Side-chain replacements in a minibinder against a hemerythrin domain-containing protein

The target is a hemerythrin domain-containing protein from Actinomycetes, possibly a single domain of it, and the binder is an 85-residue helical minibinder. Binding has not been measured; every structure and outcome described here is a computed prediction.

Target sequence: MCHYCGCRDMPLIKEFIAEHEAVYNLSGDIRRALESGDIDTARRDLVEIQRQLTEHWAGEEQGLFAVMRDDPDCTDYIDALEAEHREMTTDLSTADLTTPEGRQQVLASLATLWPHIEKEEDGLFPMSLTTLSGEQWTAAIDAWERVHRRPVRR

Starting binder sequence: DKELEKAVKEIRKILKKIFRAKSIKEMKKLIKELEELIKKLPKVEDSEYVKEAKEVFEELKKATTIKEIKNLVLRLAYIILFINQ

In silico complex, binder last:
Amino acid sequence: MCHYCGCRDMPLIKEFIAEHEAVYNLSGDIRRALESGDIDTARRDLVEIQRQLTEHWAGEEQGLFAVMRDDPDCTDYIDALEAEHREMTTDLSTADLTTPEGRQQVLASLATLWPHIEKEEDGLFPMSLTTLSGEQWTAAIDAWERVHRRPVRR
Amino acid sequence: DKELEKAVKEIRKILKKIFRAKSIKEMKKLIKELEELIKKLPKVEDSEYVKEAKEVFEELKKATTIKEIKNLVLRLAYIILFINQ
């Protein structure tokens, strides 16, 4: 993750990292609720994590990912990350928590969350620092601020 | 300043190459090339960002591990964003 590189204090990246921490913590809450048989808590948290991920992915895809696609070295990396966004969206939104199969579907999808975050924090974010112009950073920040309706922290 | 903008673009290109290099030997070769571009930056008295960039670059020249080099490259890439904005 970015604690091993110089990017974690960068505006915008700082917001993405905070969003990653929030969704990762919530994924642990869901796992624990399912393990304890507390389906009502798991359902509530599943709704909330989907809301948070939707906003987080929109902030990534409309800004940072969009400007990163200008670099042909990054296109395949971005495609793979967006495919994972869509896969998790489908798996989380179609799961029936009243069945063992639906609960396992959620657990399996959430198990991919940390490796996905690692690809962004240890791969994409460092690439963005060495690739993007100041104009591209401004565009990425503007997109994030449109999605979240608040300024990035400085 | 078109000359500064060009130097900043070239610096970013070399920082990308250093970050993606697979050996310390290749990294050190690219760091040597980067030094000539760092000299094109304005005088330290004119910008705190140039001062910080040159300080980070001196640390980069001394670095001995891939992880240390990559971390310093990212710090430098961040600072460079502010020199020509």
């Amino acid at each position: 993750m970015c604690h091993y590189c110089g990017c974690r204090d960068m505006p915008l990246i700082k917001e993405f990292i905070a969003e990653h921490e929030a969704v990762y913590n919530l994924s642990g809450d869901i796992r624990r609720a399912l393990e304890s048989g507390d389906i009502d808590t798991a359902r509530r948290d599943l709704v909330e994590i989907q809301r948070q991920l939707t906003e987080h992915w929109a902030g990534e895809e409309q800004g940072l990912f969009a400007v990163m696609r200008d670099d042909p070295d990054c296109t395949d990396y971005i495609d793979a990350l967006e495919a994972e966004h869509r896969e998790m969206t489908t798996d989380l939104s179609t799961a029936d928590l009243t069945t063992p199969e639906g609960r396992q579907q959620v657990l399996a999808s959430l198990a991919t969350l940390w490796p996905h975050i690692e690809k962004e924090e240890d791969g994409l974010f460092p690439m963005s620092l060495t690739t993007l112009s100041g104009e591209q950073w401004t565009a990425a920040i503007d997109a994030w601020e449109r999605v979240h309706r608040r300024p990035v922290r400085r | 300043d078109k000359e500064l903008e060009k130097a900043v673009k070239e610096i970013r290109k070399i920082l990308k190459k250093i970050f993606r290099a697979k050996s310390i030997k290749e990294m050190k070769k690219l760091i040597k090339e980067l030094e000539e571009l760092i000299k094109k930056l304005p005088k330290v008295e004119d910008s705190e960002y140039v001062k910080e960039a040159k300080e980070v670059f001196e640390e980069l020249k001394k670095a001995t591990t891939i992880k240390e080099i990559k971390n310093l490259v990212l710090r430098l890439a961040y600072i460079i964003l502010f020199i020509n904005q």

The starting design meets the target with its first and fourth helices. On helix 1, Lys16 forms salt bridges with target Asp71 and Asp73 and rests on target Thr130, Arg20 also pairs with target Asp73, and Phe19 lies against target Pro126 and Thr130. On helix 4, Asn71 hydrogen-bonds to the backbone of target Cys5. Further along, Leu74 contacts the target at Pro126 and Leu129, Ala77 at Thr130, Tyr78 at Met10 and Pro11, and Leu81 at Trp137. Each candidate carries replacements in the binder and is compared with the template, the best design up to that point, beginning with this one.

1. The predicted effect of L74F, A77L and Y78H together is that binding weakens. No reliable pose emerges, so the new contacts are unknown. The replacements add bulk against target Pro126, Leu129 and Thr130 and put a smaller, more polar ring beside target Met10 and Pro11. Crowding and lost hydrophobic contact are both plausible, but the effects cannot be separated.

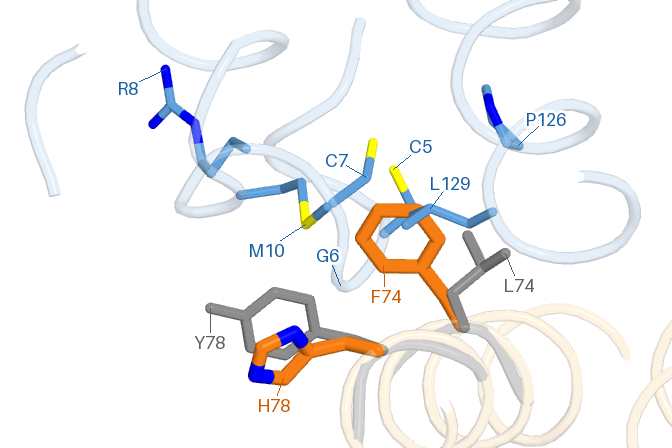
L74F and Y78H are laid onto the template's pose near target Cys5, Met10, Pro126 and Leu129, with old side chains in gray, new ones in orange and target residues in blue. These views use one predicted model apiece and draw its polar contacts as dashes; the text goes by what most predictions agree on, which may be fewer bonds.

2. For K16E, K67H and N71Y, the predicted verdict on binding is unfavorable, and the binder's placement becomes uncertain. Glu16 brings a negative charge to where lysine paired with target Asp71 and Asp73, while Tyr71 removes the amide that bonded to target Cys5. Binder Lys67 had no stable contact. Charge repulsion is a reasonable suspect, though it is not tested alone.

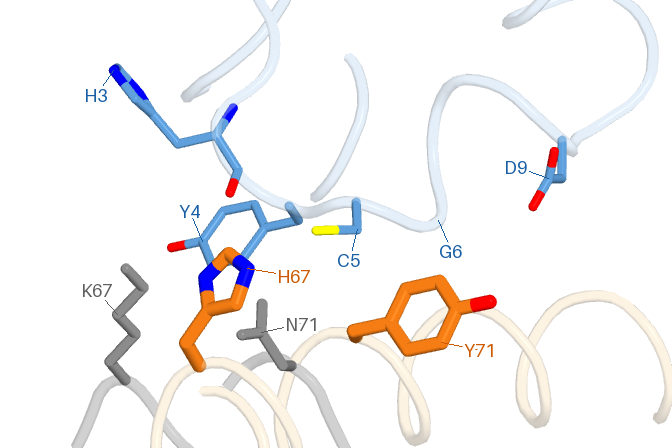
N71Y and K67H are shown with target His3, Tyr4, Cys5, Gly6 and Asp9.

3. Predicted binding by the R75Q variant resembles that of the template, which is retained. Binder Arg75 only grazes target Gly6, and glutamine just as lightly brushes Cys5 and Gly6. The positive charge appears to contribute little in this pose.

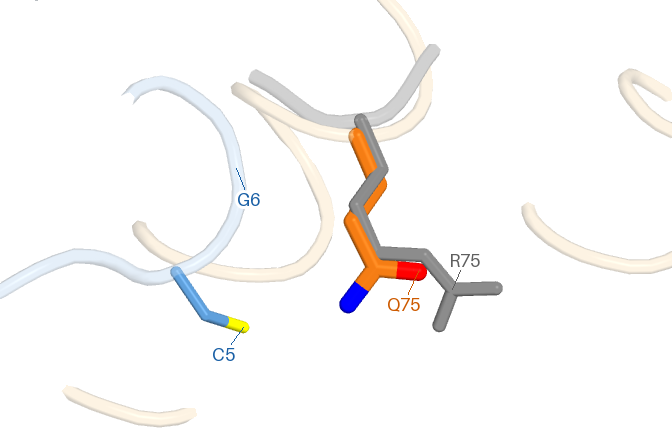
R75Q is shown with target Cys5 and Gly6.

4. When L81P is introduced, the modelled complex is weaker and has no well-defined arrangement. Binder Leu81 rested against target Trp137. Proline lacks the backbone NH that helical hydrogen bonding requires, so it may distort the end of helix 4 as well as alter that contact.

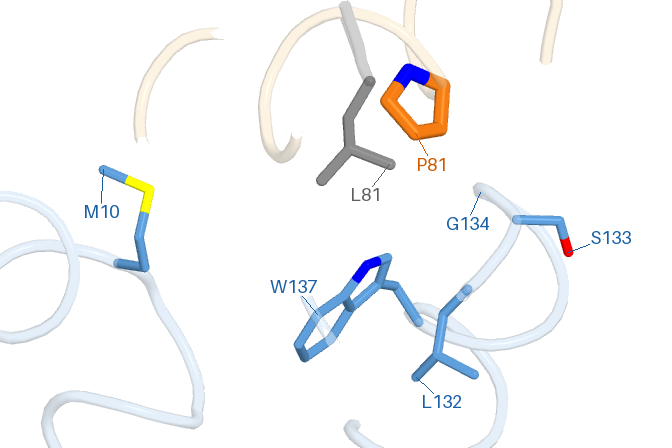
L81P is shown with target Met10, Leu132, Ser133, Gly134 and Trp137.

5. The F19I variant is predicted to engage the target less strongly than the template, and it cannot be placed with confidence. Binder Phe19 spans target Pro126 and Thr130. Flat aromatic rings sit well against proline, and the shorter, branched isoleucine probably cannot cover the same surface despite being hydrophobic.

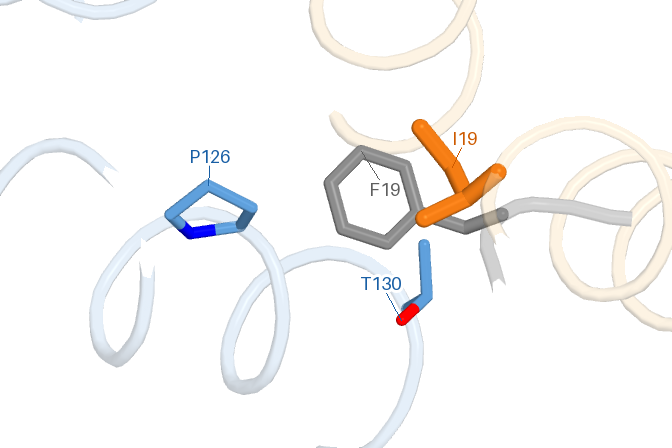
F19I is shown with target Pro126 and Thr130.

6. Given K16P, the binder is expected to bind the target worse. The lysine that reached target Asp71, Asp73 and Thr130 is gone, and no dependable pose remains. Because proline is also apt to kink helix 1, the result does not measure the value of the salt bridges alone.

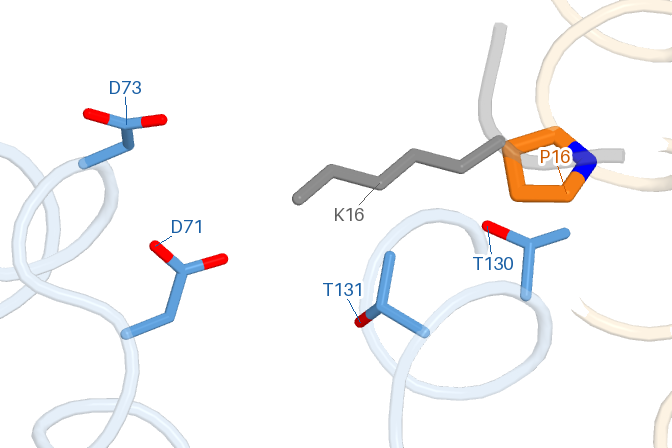
K16P is shown with target Asp71, Asp73, Thr130 and Thr131.

7. The expected effect of L15R is that binding weakens, with the pose left unresolved. Binder Leu15 makes only glancing contact with target Thr130, so lost contact explains little. A long, charged side chain may instead disturb the packing between the binder's own helices.

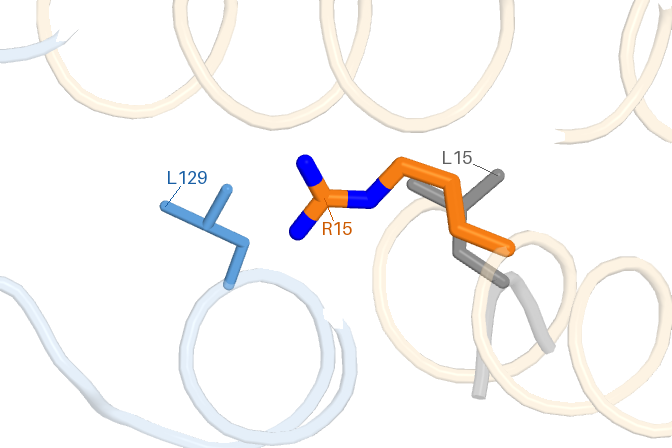
L15R is shown with target Leu129.

8. On A77V, the computed verdict is unfavorable for binding, and no trustworthy pose is found. Binder Ala77 sits against target Thr130, where there may be room for little more than a methyl group. Valine is also less suited to helices. Either reading fits the presence of a larger residue here in candidate 1.

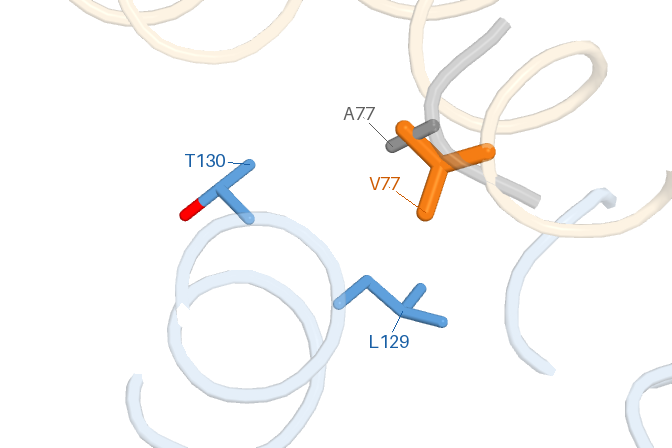
A77V is shown with target Leu129 and Thr130.

9. With F19Y, N71D and L74A, predicted binding surpasses that of the template. Tyr19 keeps the ring's contacts with target Pro126 and Thr130 and adds Met127. Binder Asp71 loses the hydrogen bond to target Cys5, and Ala74 merely skims the surface that leucine covered. Elsewhere, binder Arg12 bonds to the backbone of target Leu129, while binder Arg20 gains a salt bridge with target Asp71 and a hydrogen bond to Thr131. Closer engagement of helix 1 may outweigh the losses on helix 4, though no single replacement can be credited. All three pass into the new template.

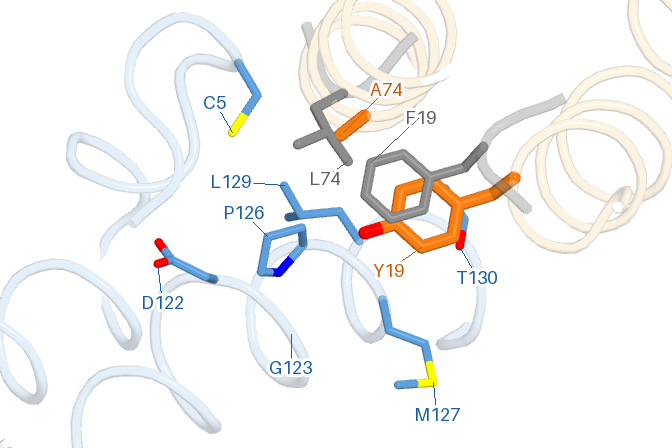
L74A and F19Y are shown with target Cys5, Pro126, Met127, Leu129 and Thr130.

10. When A74L, R75I, I79H and F82M are introduced, the modelled complex is much tighter. The binder shifts, and the restored Leu74 contacts target Tyr4, Cys7, Pro126 and Leu129. Ile75 rests on target Gly6, whereas arginine had come to lie on Tyr4 and Cys5. Met82 grazes target Trp137, which phenylalanine did not steadily reach, and position 79 has no lasting contact before or after. Binder Tyr78 gains target Pro11 and Trp137, and Leu81 gains Leu129. On helix 1, Tyr19 leaves target Met127 and Thr130, and Arg20 loses its bridge to target Asp71. The improvement probably reflects a better hydrophobic fit along helix 4, and the set of four is carried forward.

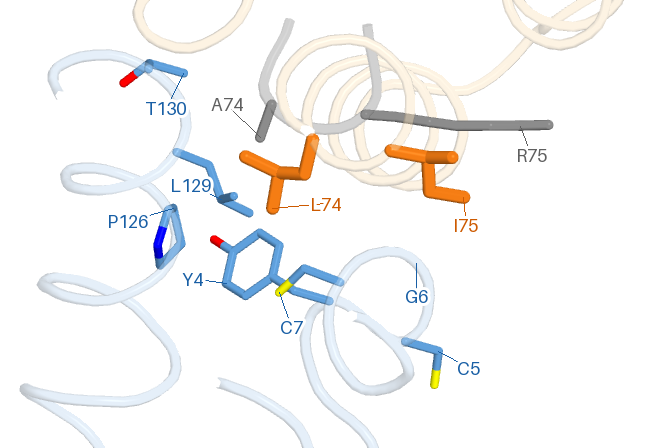
A74L and R75I are shown with target Tyr4, Gly6, Cys7, Pro126 and Leu129.

11. The K16R variant is expected to engage the target less strongly than the template. Binder Lys16 now rests on target Thr130 without its original salt bridges. Arginine keeps that contact and adds a hydrogen bond to the Thr130 backbone, so the contacts do not explain the decline. An extra hydrogen bond does not guarantee a better design.

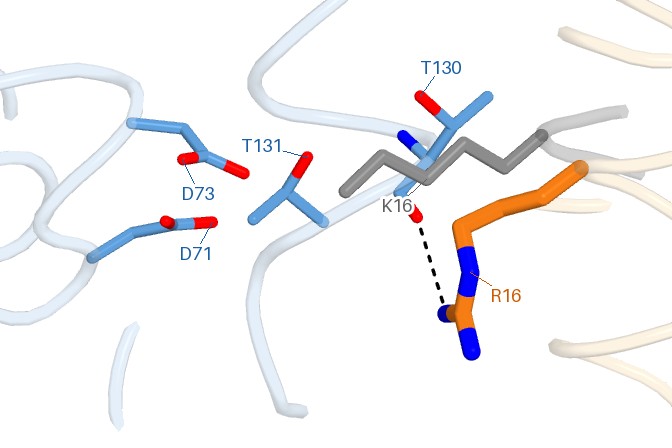
K16R is shown with target Asp71, Asp73, Thr130 and Thr131.

12. If the binder receives K16R, R20Q, D71A and I75Q, it is predicted to bind far worse. Arg16 again bonds to target Thr130 and also touches Thr131, while position 20 has no stable contact either way. Binder Ala71 keeps target Tyr4 but loses Gly6, Gln75 stays on Gly6, and Leu81 trades target Leu129 for Ser133. The decline exceeds that of K16R alone, suggesting a further cost among the other three replacements, perhaps from a poorer fit around target Gly6.

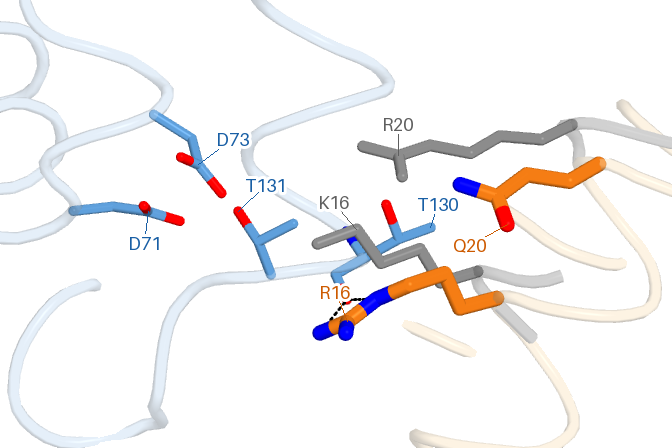
K16R and R20Q are shown with target Asp71, Asp73, Thr130 and Thr131.

13. The computed effect of Y78V is a large loss of binding. Binder Tyr78 links target Met10 and Pro11 with Leu129 and Trp137, whereas valine reaches only Cys7 and Leu129. The pose shifts, separating binder Tyr19 from target Pro126, Leu74 from Cys7 and Ile75 from Gly6. Tyr19 finds target Thr130 and Arg20 pairs with target Asp71 and Asp73, but these gains do not compensate. The tyrosine appears to anchor helix 4 across both stretches of the target.

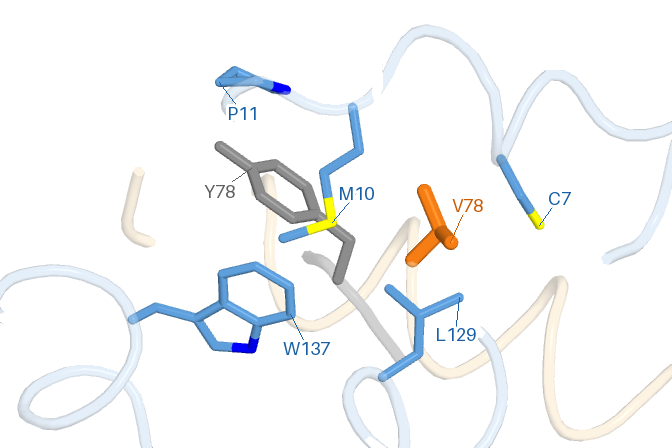
Y78V is shown with target Cys7, Met10, Pro11, Leu129 and Trp137.

14. For Y19W, Y78F and L81F, the predicted verdict on binding is strongly unfavorable, and no credible pose is obtained. Larger side chains replace Tyr19, beside target Pro126, and Leu81, beside target Leu129, Gly134 and Trp137, while position 78 loses its hydroxyl. Crowding is a plausible cause, but whether phenylalanine alone could serve at 78 remains open.

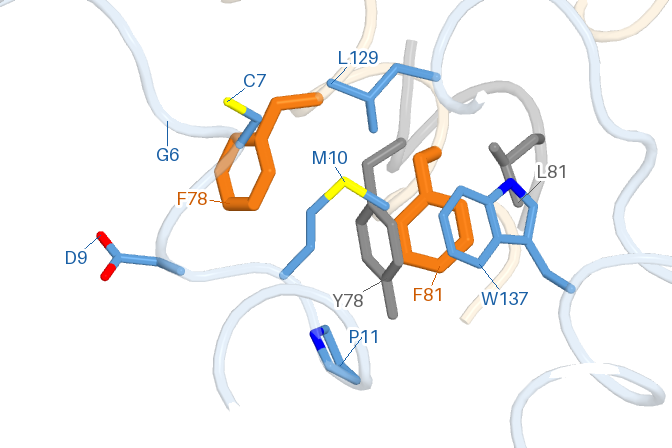
Y78F and L81F are shown with target Cys7, Met10, Pro11, Leu129 and Trp137.

15. Computed binding by the L81A variant exceeds that of the template. Leucine contacted target Leu129, Gly134 and Trp137; alanine instead sits against Ser133 and forms a backbone-to-backbone hydrogen bond with Gly134. Binder Ile75 gains target Cys7, His79 gains Met10 and Met82 gains Gly134, although Ala77 leaves Leu129. A small side chain that, unlike proline, preserves the helix seems to let the two backbones approach more closely. This candidate becomes the template.

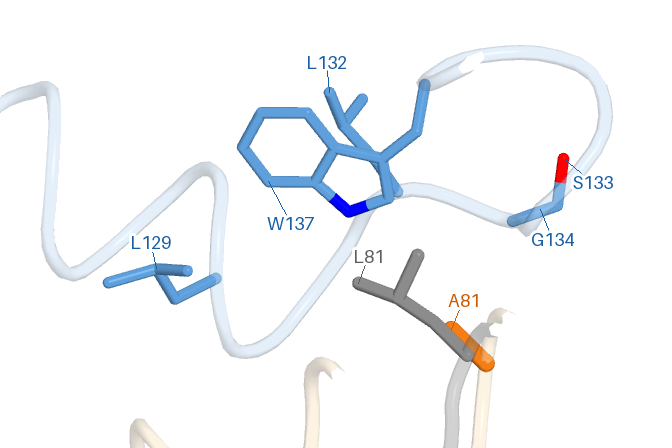
L81A is shown with target Leu129, Leu132, Ser133, Gly134 and Trp137.

16. When L72I, Y78L, A81Q and M82W are introduced, the modelled complex is far weaker and its geometry is uncertain. Binder Leu72 only brushed target His3, but the other replacements remove the ring at 78 and add bulk against target Ser133, Gly134 and Trp137. The result agrees with candidates 13 and 15 without identifying which replacement is responsible.

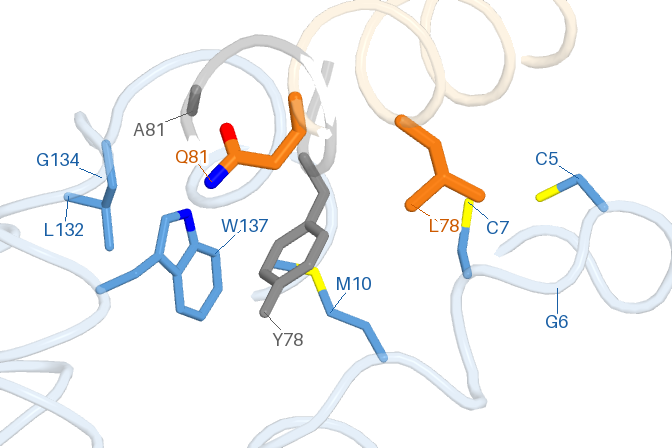
Y78L and A81Q are shown with target Cys7, Met10, Leu132, Gly134 and Trp137.

17. The Y19N variant is predicted to engage the target much less strongly than the template. By this stage binder Tyr19 only skims target Pro126, and asparagine touches Thr130 just as lightly, so the contacts hardly account for so large a loss. The ring may help seat helix 1 or support the binder's own fold, which would also fit the result for F19I.

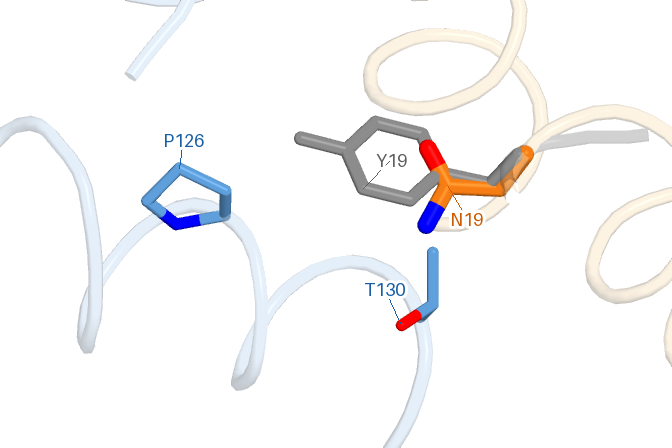
Y19N is shown with target Pro126 and Thr130.

The best design overall is candidate 15, which has a confidently modelled interface and is predicted to bind far better than the starting design. It carries F19Y, N71D, R75I, I79H, L81A and F82M, with position 74 returned to leucine.

Final binder sequence: DKELEKAVKEIRKILKKIYRAKSIKEMKKLIKELEELIKKLPKVEDSEYVKEAKEVFEELKKATTIKEIKDLVLILAYHIAMINQ

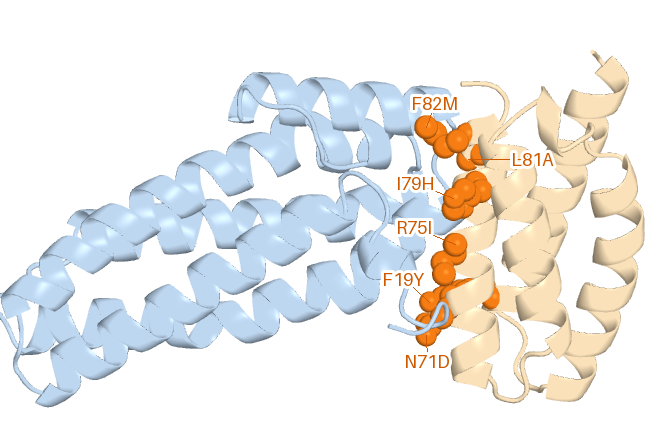
The whole final complex is shown with the target in pale blue, the binder in pale orange and the side chains that differ from the start as orange spheres.

The predictions favor a largely hydrophobic face on helix 4, centered on Tyr78, whose large ring spans target Met10, Pro11, Leu129 and Trp137. Beside it, Leu74 covers target Cys7, Pro126 and Leu129, and Ile75 covers Gly6, Cys7 and Met10. His79 meets target Met10, Met82 lies on Gly134 and Trp137, and Gln85 hydrogen-bonds to Thr138, though none of these supporting residues has its contribution isolated. Small, helix-compatible side chains are preferred at 77 and 81, where Ala81 permits the backbone bond to target Gly134. On helix 1, the models favor phenylalanine or tyrosine at 19 and lysine at 16 against target Thr130, with Arg12 bonding to the backbone of target Thr131 and Leu132.

The predictions argue against proline in either helix, arginine at 15 or 16, added bulk at 77 or 81, and smaller non-aromatic residues at 19 or 78. They also give little reason to pursue salt bridges with target Asp71 and Asp73 at the expense of the close fit along helix 4.